Q: The target is Zinc finger BED domain-containing protein 5.

Target sequence: MVSADAKKKCRQYSQEYLKFGFIPSFYNETMPMCLLCQKVFTNDAMKRSKMKVHLERVHPDMKNKDVEFFKVLKEKIRNQPNLKSFFKAPGTVDY

Starting minibinder: SNEMAKIMAEGAKIADDHETMLAKPYNSDEDQLKAGKVILKNAKKTYKKSQKQLKKAKKDGDKQDIADLEILLALLAQLISLLKAQQQ

Backbone model:
């Protein structure tokens, strides 16, 4: 059971953040991850203004993409190997 | 090449160390952060090596190495940014 004080430290993900190209990180749901560059941010960036600034300044060519674009990108990244599985895939086991 | 094999061995060790860190019961948050700092140092080193090797692979037209290195670089970038954020 998470205490009320612990919850006050963490901003919650909102489904609207997907339109800015952000999902919860696979390793830590309290840290947003940009789908375009896969950079993980602290929980302080779990808000519309920070995500919008990142998208517009770092990825200006993508700022007008709709949510369906990011939905597809999310699934593509979900299906790529993570670091652990990259080295355990059949074609890479001998690394 | 020899350097590609070294990079992949380093990456595999980084992946193993991170999985161990996530699975291990630490006595304190400080001990977990120490483990994270070691992994972060090694991930940054391997990231730089991988960038150099990607440039070489692109010059040589080695499509398999290019594909592998681009995936590895993306995964290392994700890990590096995660570990950096946790140190704050």
């Amino acid at each position: 059971m998470v205490s009320a004080d612990a919850k006050k430290k963490c901003r919650q993900y909102s489904q609207e953040y997907l339109k800015f190209g952000f999902i919860p990180s696979f390793y830590n749901e309290t840290m947003p991850m940009c789908l375009l560059c896969q950079k993980v941010f602290t929980n302080d960036a779990m808000k519309r203004s920070k995500m919008k600034v990142h998208l517009e300044r770092v990825h200006p060519d993508m700022k007008n993409k709709d949510v369906e674009f990011f939905k597809v990108l999310k699934e593509k990244i979900r299906n790529q190997p993570n670091l652990k599985s990259f080295f355990k895939a059949p074609g890479t086991v001998d690394y | 090449s020899n350097e590609m094999a070294k990079i992949m061995a380093e990456g595999a060790k980084i992946a193993d160390d991170h999985e161990t860190m996530l699975a291990k019961p630490y006595n304190s948050d400080e001990d977990q952060l120490k483990a994270g700092k070691v992994i972060l140092k090694n991930a940054k080193k391997t990231y730089k090596k991988s960038q150099k090797q990607l440039k070489k692979a692109k010059k040589d037209g080695d499509k398999q190495d290019i594909a592998d290195l681009e995936i590895l670089l993306a995964l290392l970038a994700q890990l590096i940014s995660l570990l950096k954020a946790q140190q704050q």

A: Every structure here, and every gain, loss or unchanged result, is a computational estimate rather than a measurement.

Q: With the starting binder as the template, what does A15→Y do?

A: Predicted binding is weaker. The binder's A15, in helix 1, rests against the target's L83, and with tyrosine the binder cannot be placed reliably. The ring probably needs more room than this spot offers.

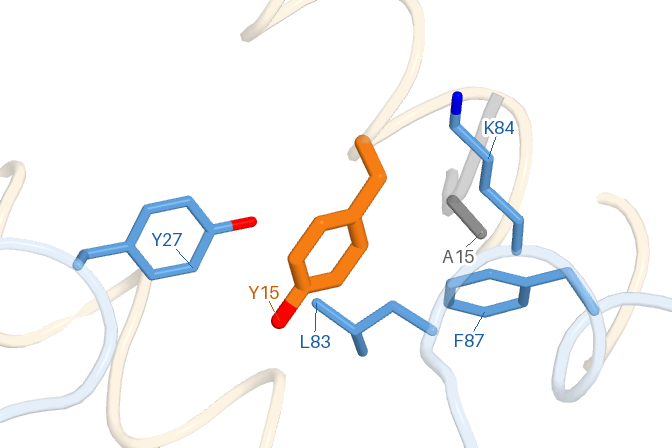
A15→Y, with the old side chain gray, the new one orange, and target residues Y27, L83, K84 and F87 blue. Here and below, any dashes link polar atoms that lie close in one sampled model; the description keeps to bonds found in a majority of the models.

Q: What about Q78→V, in helix 3?

A: It brings a large predicted loss. The glutamine lies against the target's M33 and hydrogen-bonds to its Q38, while the mutant has no dependable docking arrangement. Valine is shorter and its side chain cannot hydrogen-bond, so both reach and polarity may matter.

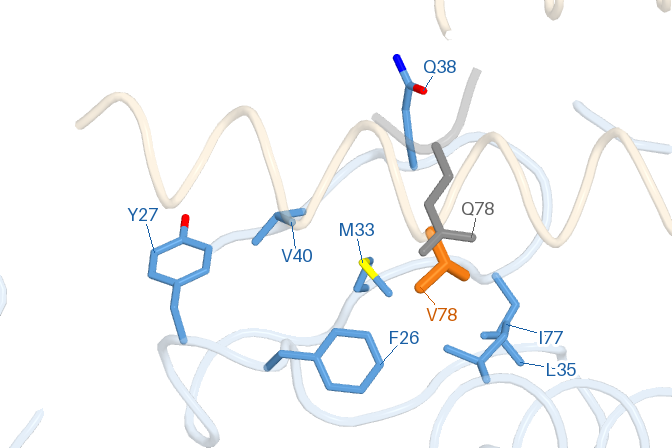
Q78→V among target residues including Y27, M33, Q38 and V40.

Q: How does A12→Y fare?

A: The mutant is predicted to bind more weakly. This helix 1 alanine meets the target's F87. The mutant's placement is uncertain, but a methyl group plausibly lets the target's ring approach the helix where tyrosine would obstruct it.

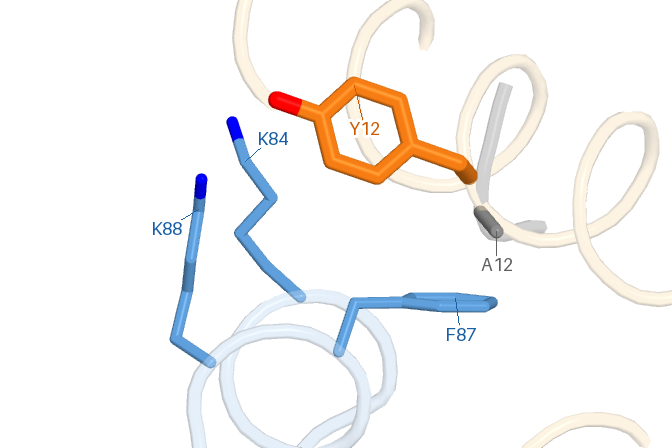
A12→Y beside the target's K84, F87 and K88.

Q: And L22→F?

A: That gives a predicted loss. The leucine, late in helix 1, touches the target's Y27. Phenylalanine could in principle stack with tyrosine, yet no trustworthy complex emerges, suggesting that a rigid ring fits poorly here.

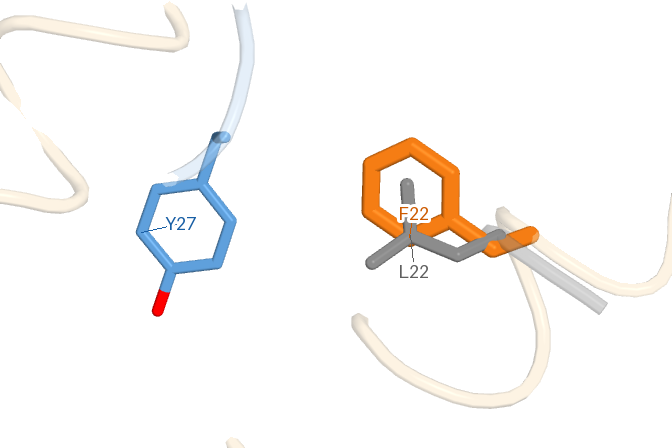
L22→F next to the target's Y27.

Q: What happens with L75→F?

A: Predicted binding is much weaker. From helix 3, the leucine nestles among the target's P81, N82, L83 and F86. The mutant's binding mode is unresolved, though a broad, flat ring may be the wrong shape for that hollow.

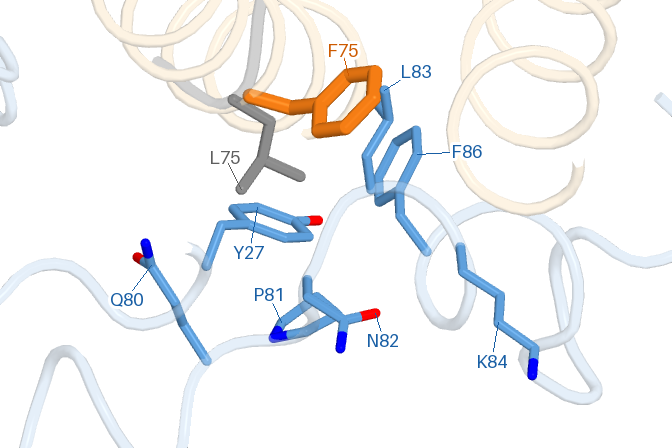
L75→F laid onto the template's pose, with target residues including P81, N82, L83 and F86.

Q: And L75→M at the same position?

A: Again there is a large predicted loss. Methionine is hydrophobic and close to leucine in size, but it yields no convincing fit against the target. With phenylalanine also disfavored, the site appears to select leucine's branched shape.

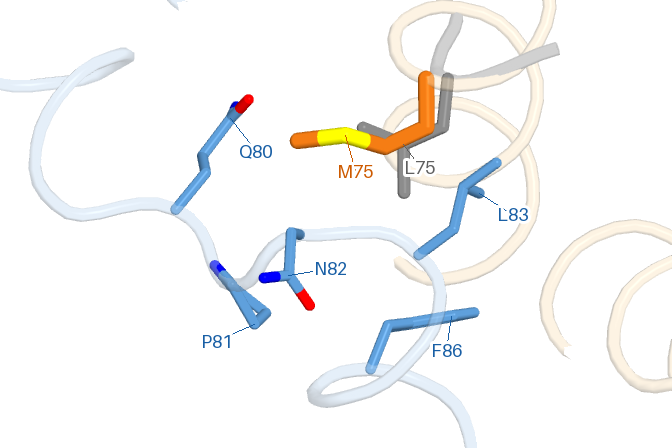
L75→M with the target's Q80, P81, N82, L83 and F86.

Q: What does I14→N do?

A: It weakens predicted binding. The helix 1 isoleucine only grazes the target's L83, and the mutant cannot be docked with confidence. So small a contact explains little; asparagine's low helix propensity may contribute.

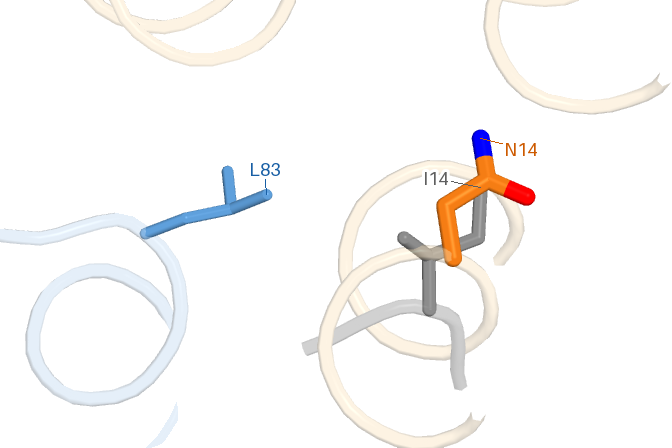
I14→N near the target's L83.

Q: How about L22→K?

A: Predicted binding is much stronger, and this mutant becomes the template. Leucine's contact with the target's Y27 disappears, and lysine finds no lasting partner on the target, so the contacts do not explain the result. A flexible, charged side chain may suit this position better than leucine or phenylalanine.

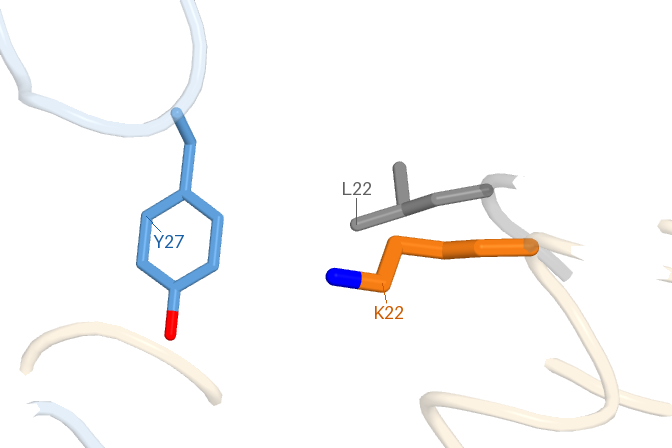
L22→K alongside the target's Y27.

Q: What comes of P25→L?

A: It gives a predicted gain and joins L22→K in the template. Neither side chain, in the loop after helix 1, consistently reaches the target. The effect is presumably indirect, perhaps through freeing the backbone from proline's constraint.

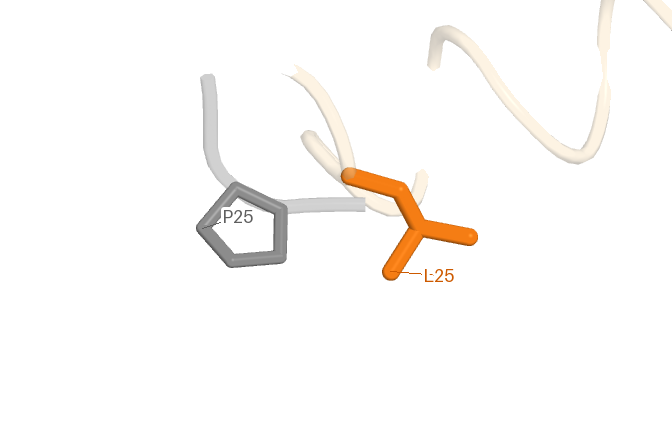
P25→L, with no target residue near enough to be drawn.

Q: And L79→T, in helix 3?

A: The predicted loss is large. Leucine only brushes the target's Y27 and L83, yet with threonine the binder has no well-defined placement. Those light contacts hardly account for it; a polar, β-branched residue might unsettle the helix or its packing within the binder.

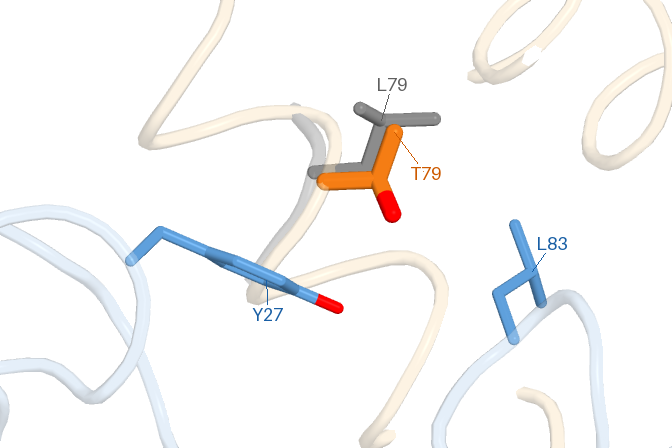
L79→T with the target's Y27 and L83.

Q: What is the effect of I71→E?

A: Binding is predicted to be much weaker. The helix 3 isoleucine sits against the target's P81 and F86, whereas glutamate keeps only F86, and the binder shifts. Binder I14 now meets target L83, while binder A15 touches target K84 and binder D16 forms a salt bridge with it. Meanwhile, the binder's H18 and Q78 lose the target's Y27, and binder A74 loses target Q38. A charge in this hydrophobic patch seems to cost more than the new contacts repay.

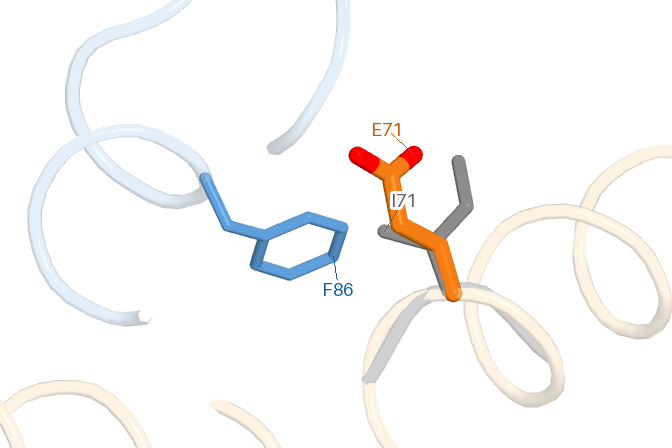
I71→E beside the target's F86, with the old binder laid onto the new pose.

Q: How does S81→E turn out?

A: It produces a large predicted loss. This helix 3 serine tucks against the target's K39 and V40, hydrogen-bonding to the V40 backbone. No reliable arrangement is found with glutamate, which is probably too long for such close quarters, despite the nearby lysine.

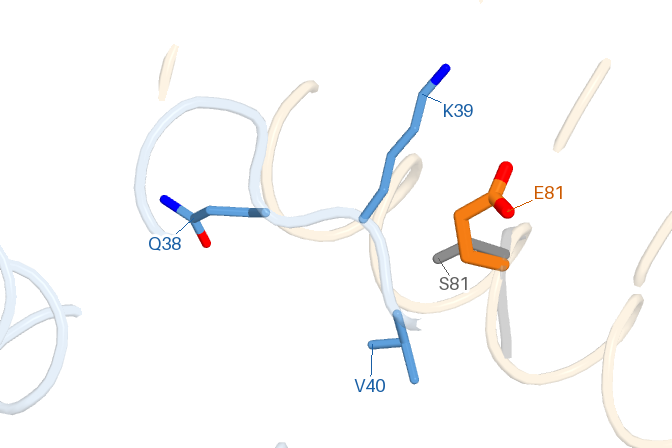
S81→E laid onto the template's pose, by the target's Q38, K39 and V40.

Q: What about D65→A?

A: Predicted binding is stronger, so the template takes this change too. Both residues merely skim the target's Y95, leaving no explanation in the contacts. Alanine favors helices more than aspartate does and may steady helix 3.

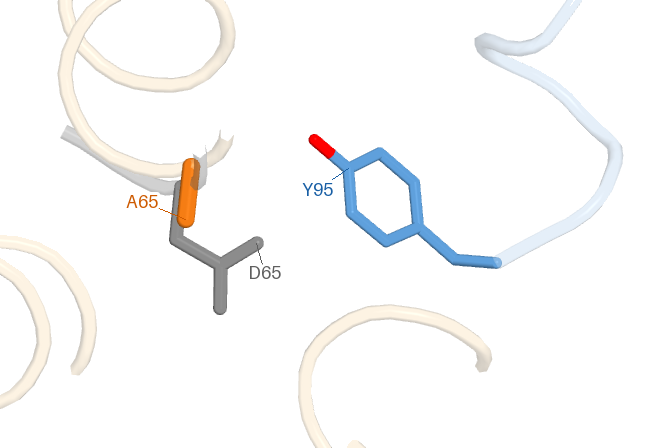
D65→A near the target's Y95.

Q: And A5→S?

A: Predicted binding is essentially unchanged, and the template keeps alanine. Either residue, early in helix 1, leans on the target's Y95, so the added hydroxyl appears to be tolerated without offering much.

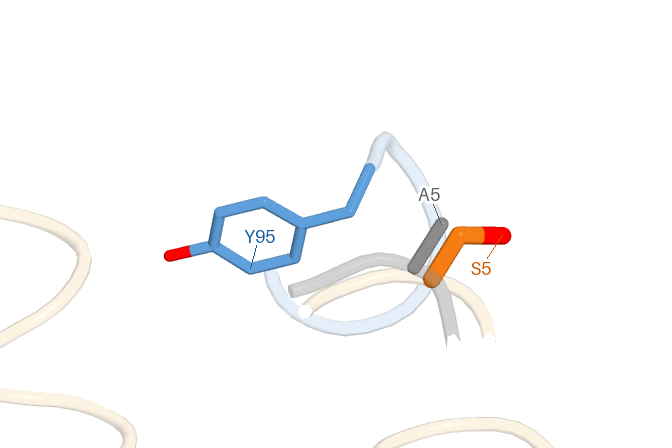
A5→S beside the target's Y95.

Q: What does M8→F do?

A: The result is a predicted loss. Methionine, in helix 1, contacts the target's F86, F87 and Y95; phenylalanine keeps these and adds the target's V93. The contacts alone do not explain the loss, but a flexible chain may settle among aromatic rings better than another ring does.

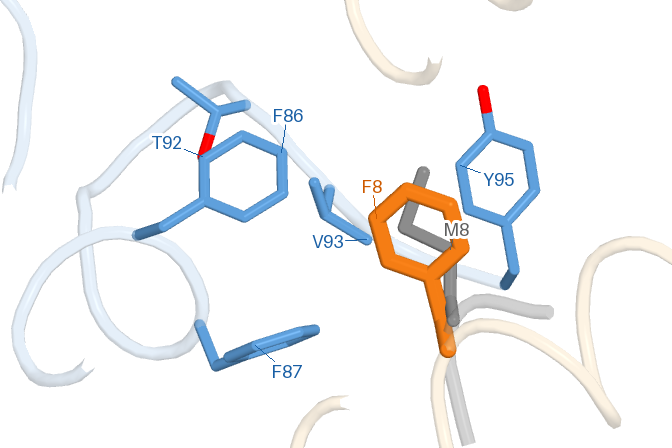
M8→F amid the target's F86, F87, T92, V93 and Y95.

Q: How does L72→F fare?

A: Its predicted binding is much weaker. The helix 3 leucine engages the target's F86 and F87, and phenylalanine also reaches its L83. Elsewhere, binder L75 picks up target P81, but binder A15 loses target F87 and binder A74 loses target Q38. The extra bulk may pry apart neighboring parts of the interface.

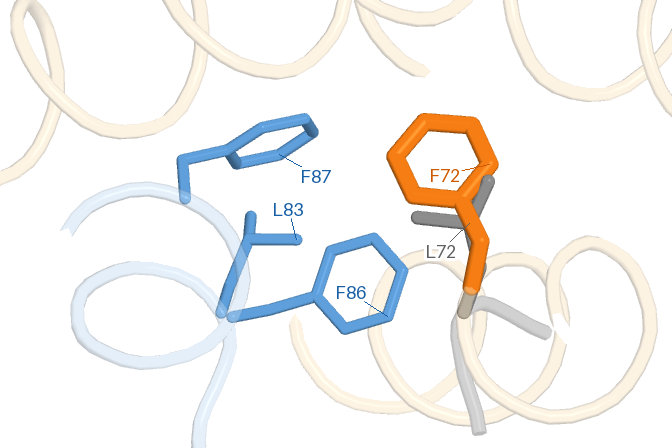
L72→F with the target's L83, F86 and F87.

Q: Which design is best overall?

A: The one carrying L22→K/P25→L/D65→A, whose predicted binding is much stronger than the starting binder's and whose interface is modelled with confidence.

Its sequence: SNEMAKIMAEGAKIADDHETMKAKLYNSDEDQLKAGKVILKNAKKTYKKSQKQLKKAKKDGDKQAIADLEILLALLAQLISLLKAQQQ

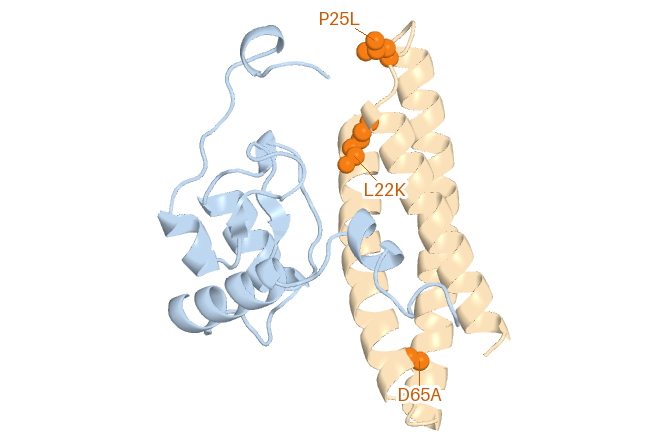
The whole final complex, with the target pale blue, the binder pale orange, and the side chains of L22→K/P25→L/D65→A as orange spheres.

Q: What does this target want from a binder?

A: The predictions favor a closely fitted hydrophobic surface against the target's L83, F86 and F87. On the binder, that means small residues at 12 and 15, flexible methionine at 8, and branched aliphatic side chains in I71, L72 and L75. Polar anchors complete it: binder Q78 hydrogen-bonds to target Q38, and binder S81 to the target's V40 backbone. The modelled complex also pairs binder D68 with target Y95, and binder H18 and L82 with target Y27, though no mutant tests these.

The predictions disfavor new aromatic rings at the tested contact positions, glutamate at binder positions 71 and 81, and the polar replacements tried for binder I14 and L79. The predicted gains come from the binder's K22, L25 and A65, which have little or no target contact. That favors preserving the central fit and refining the positions around it.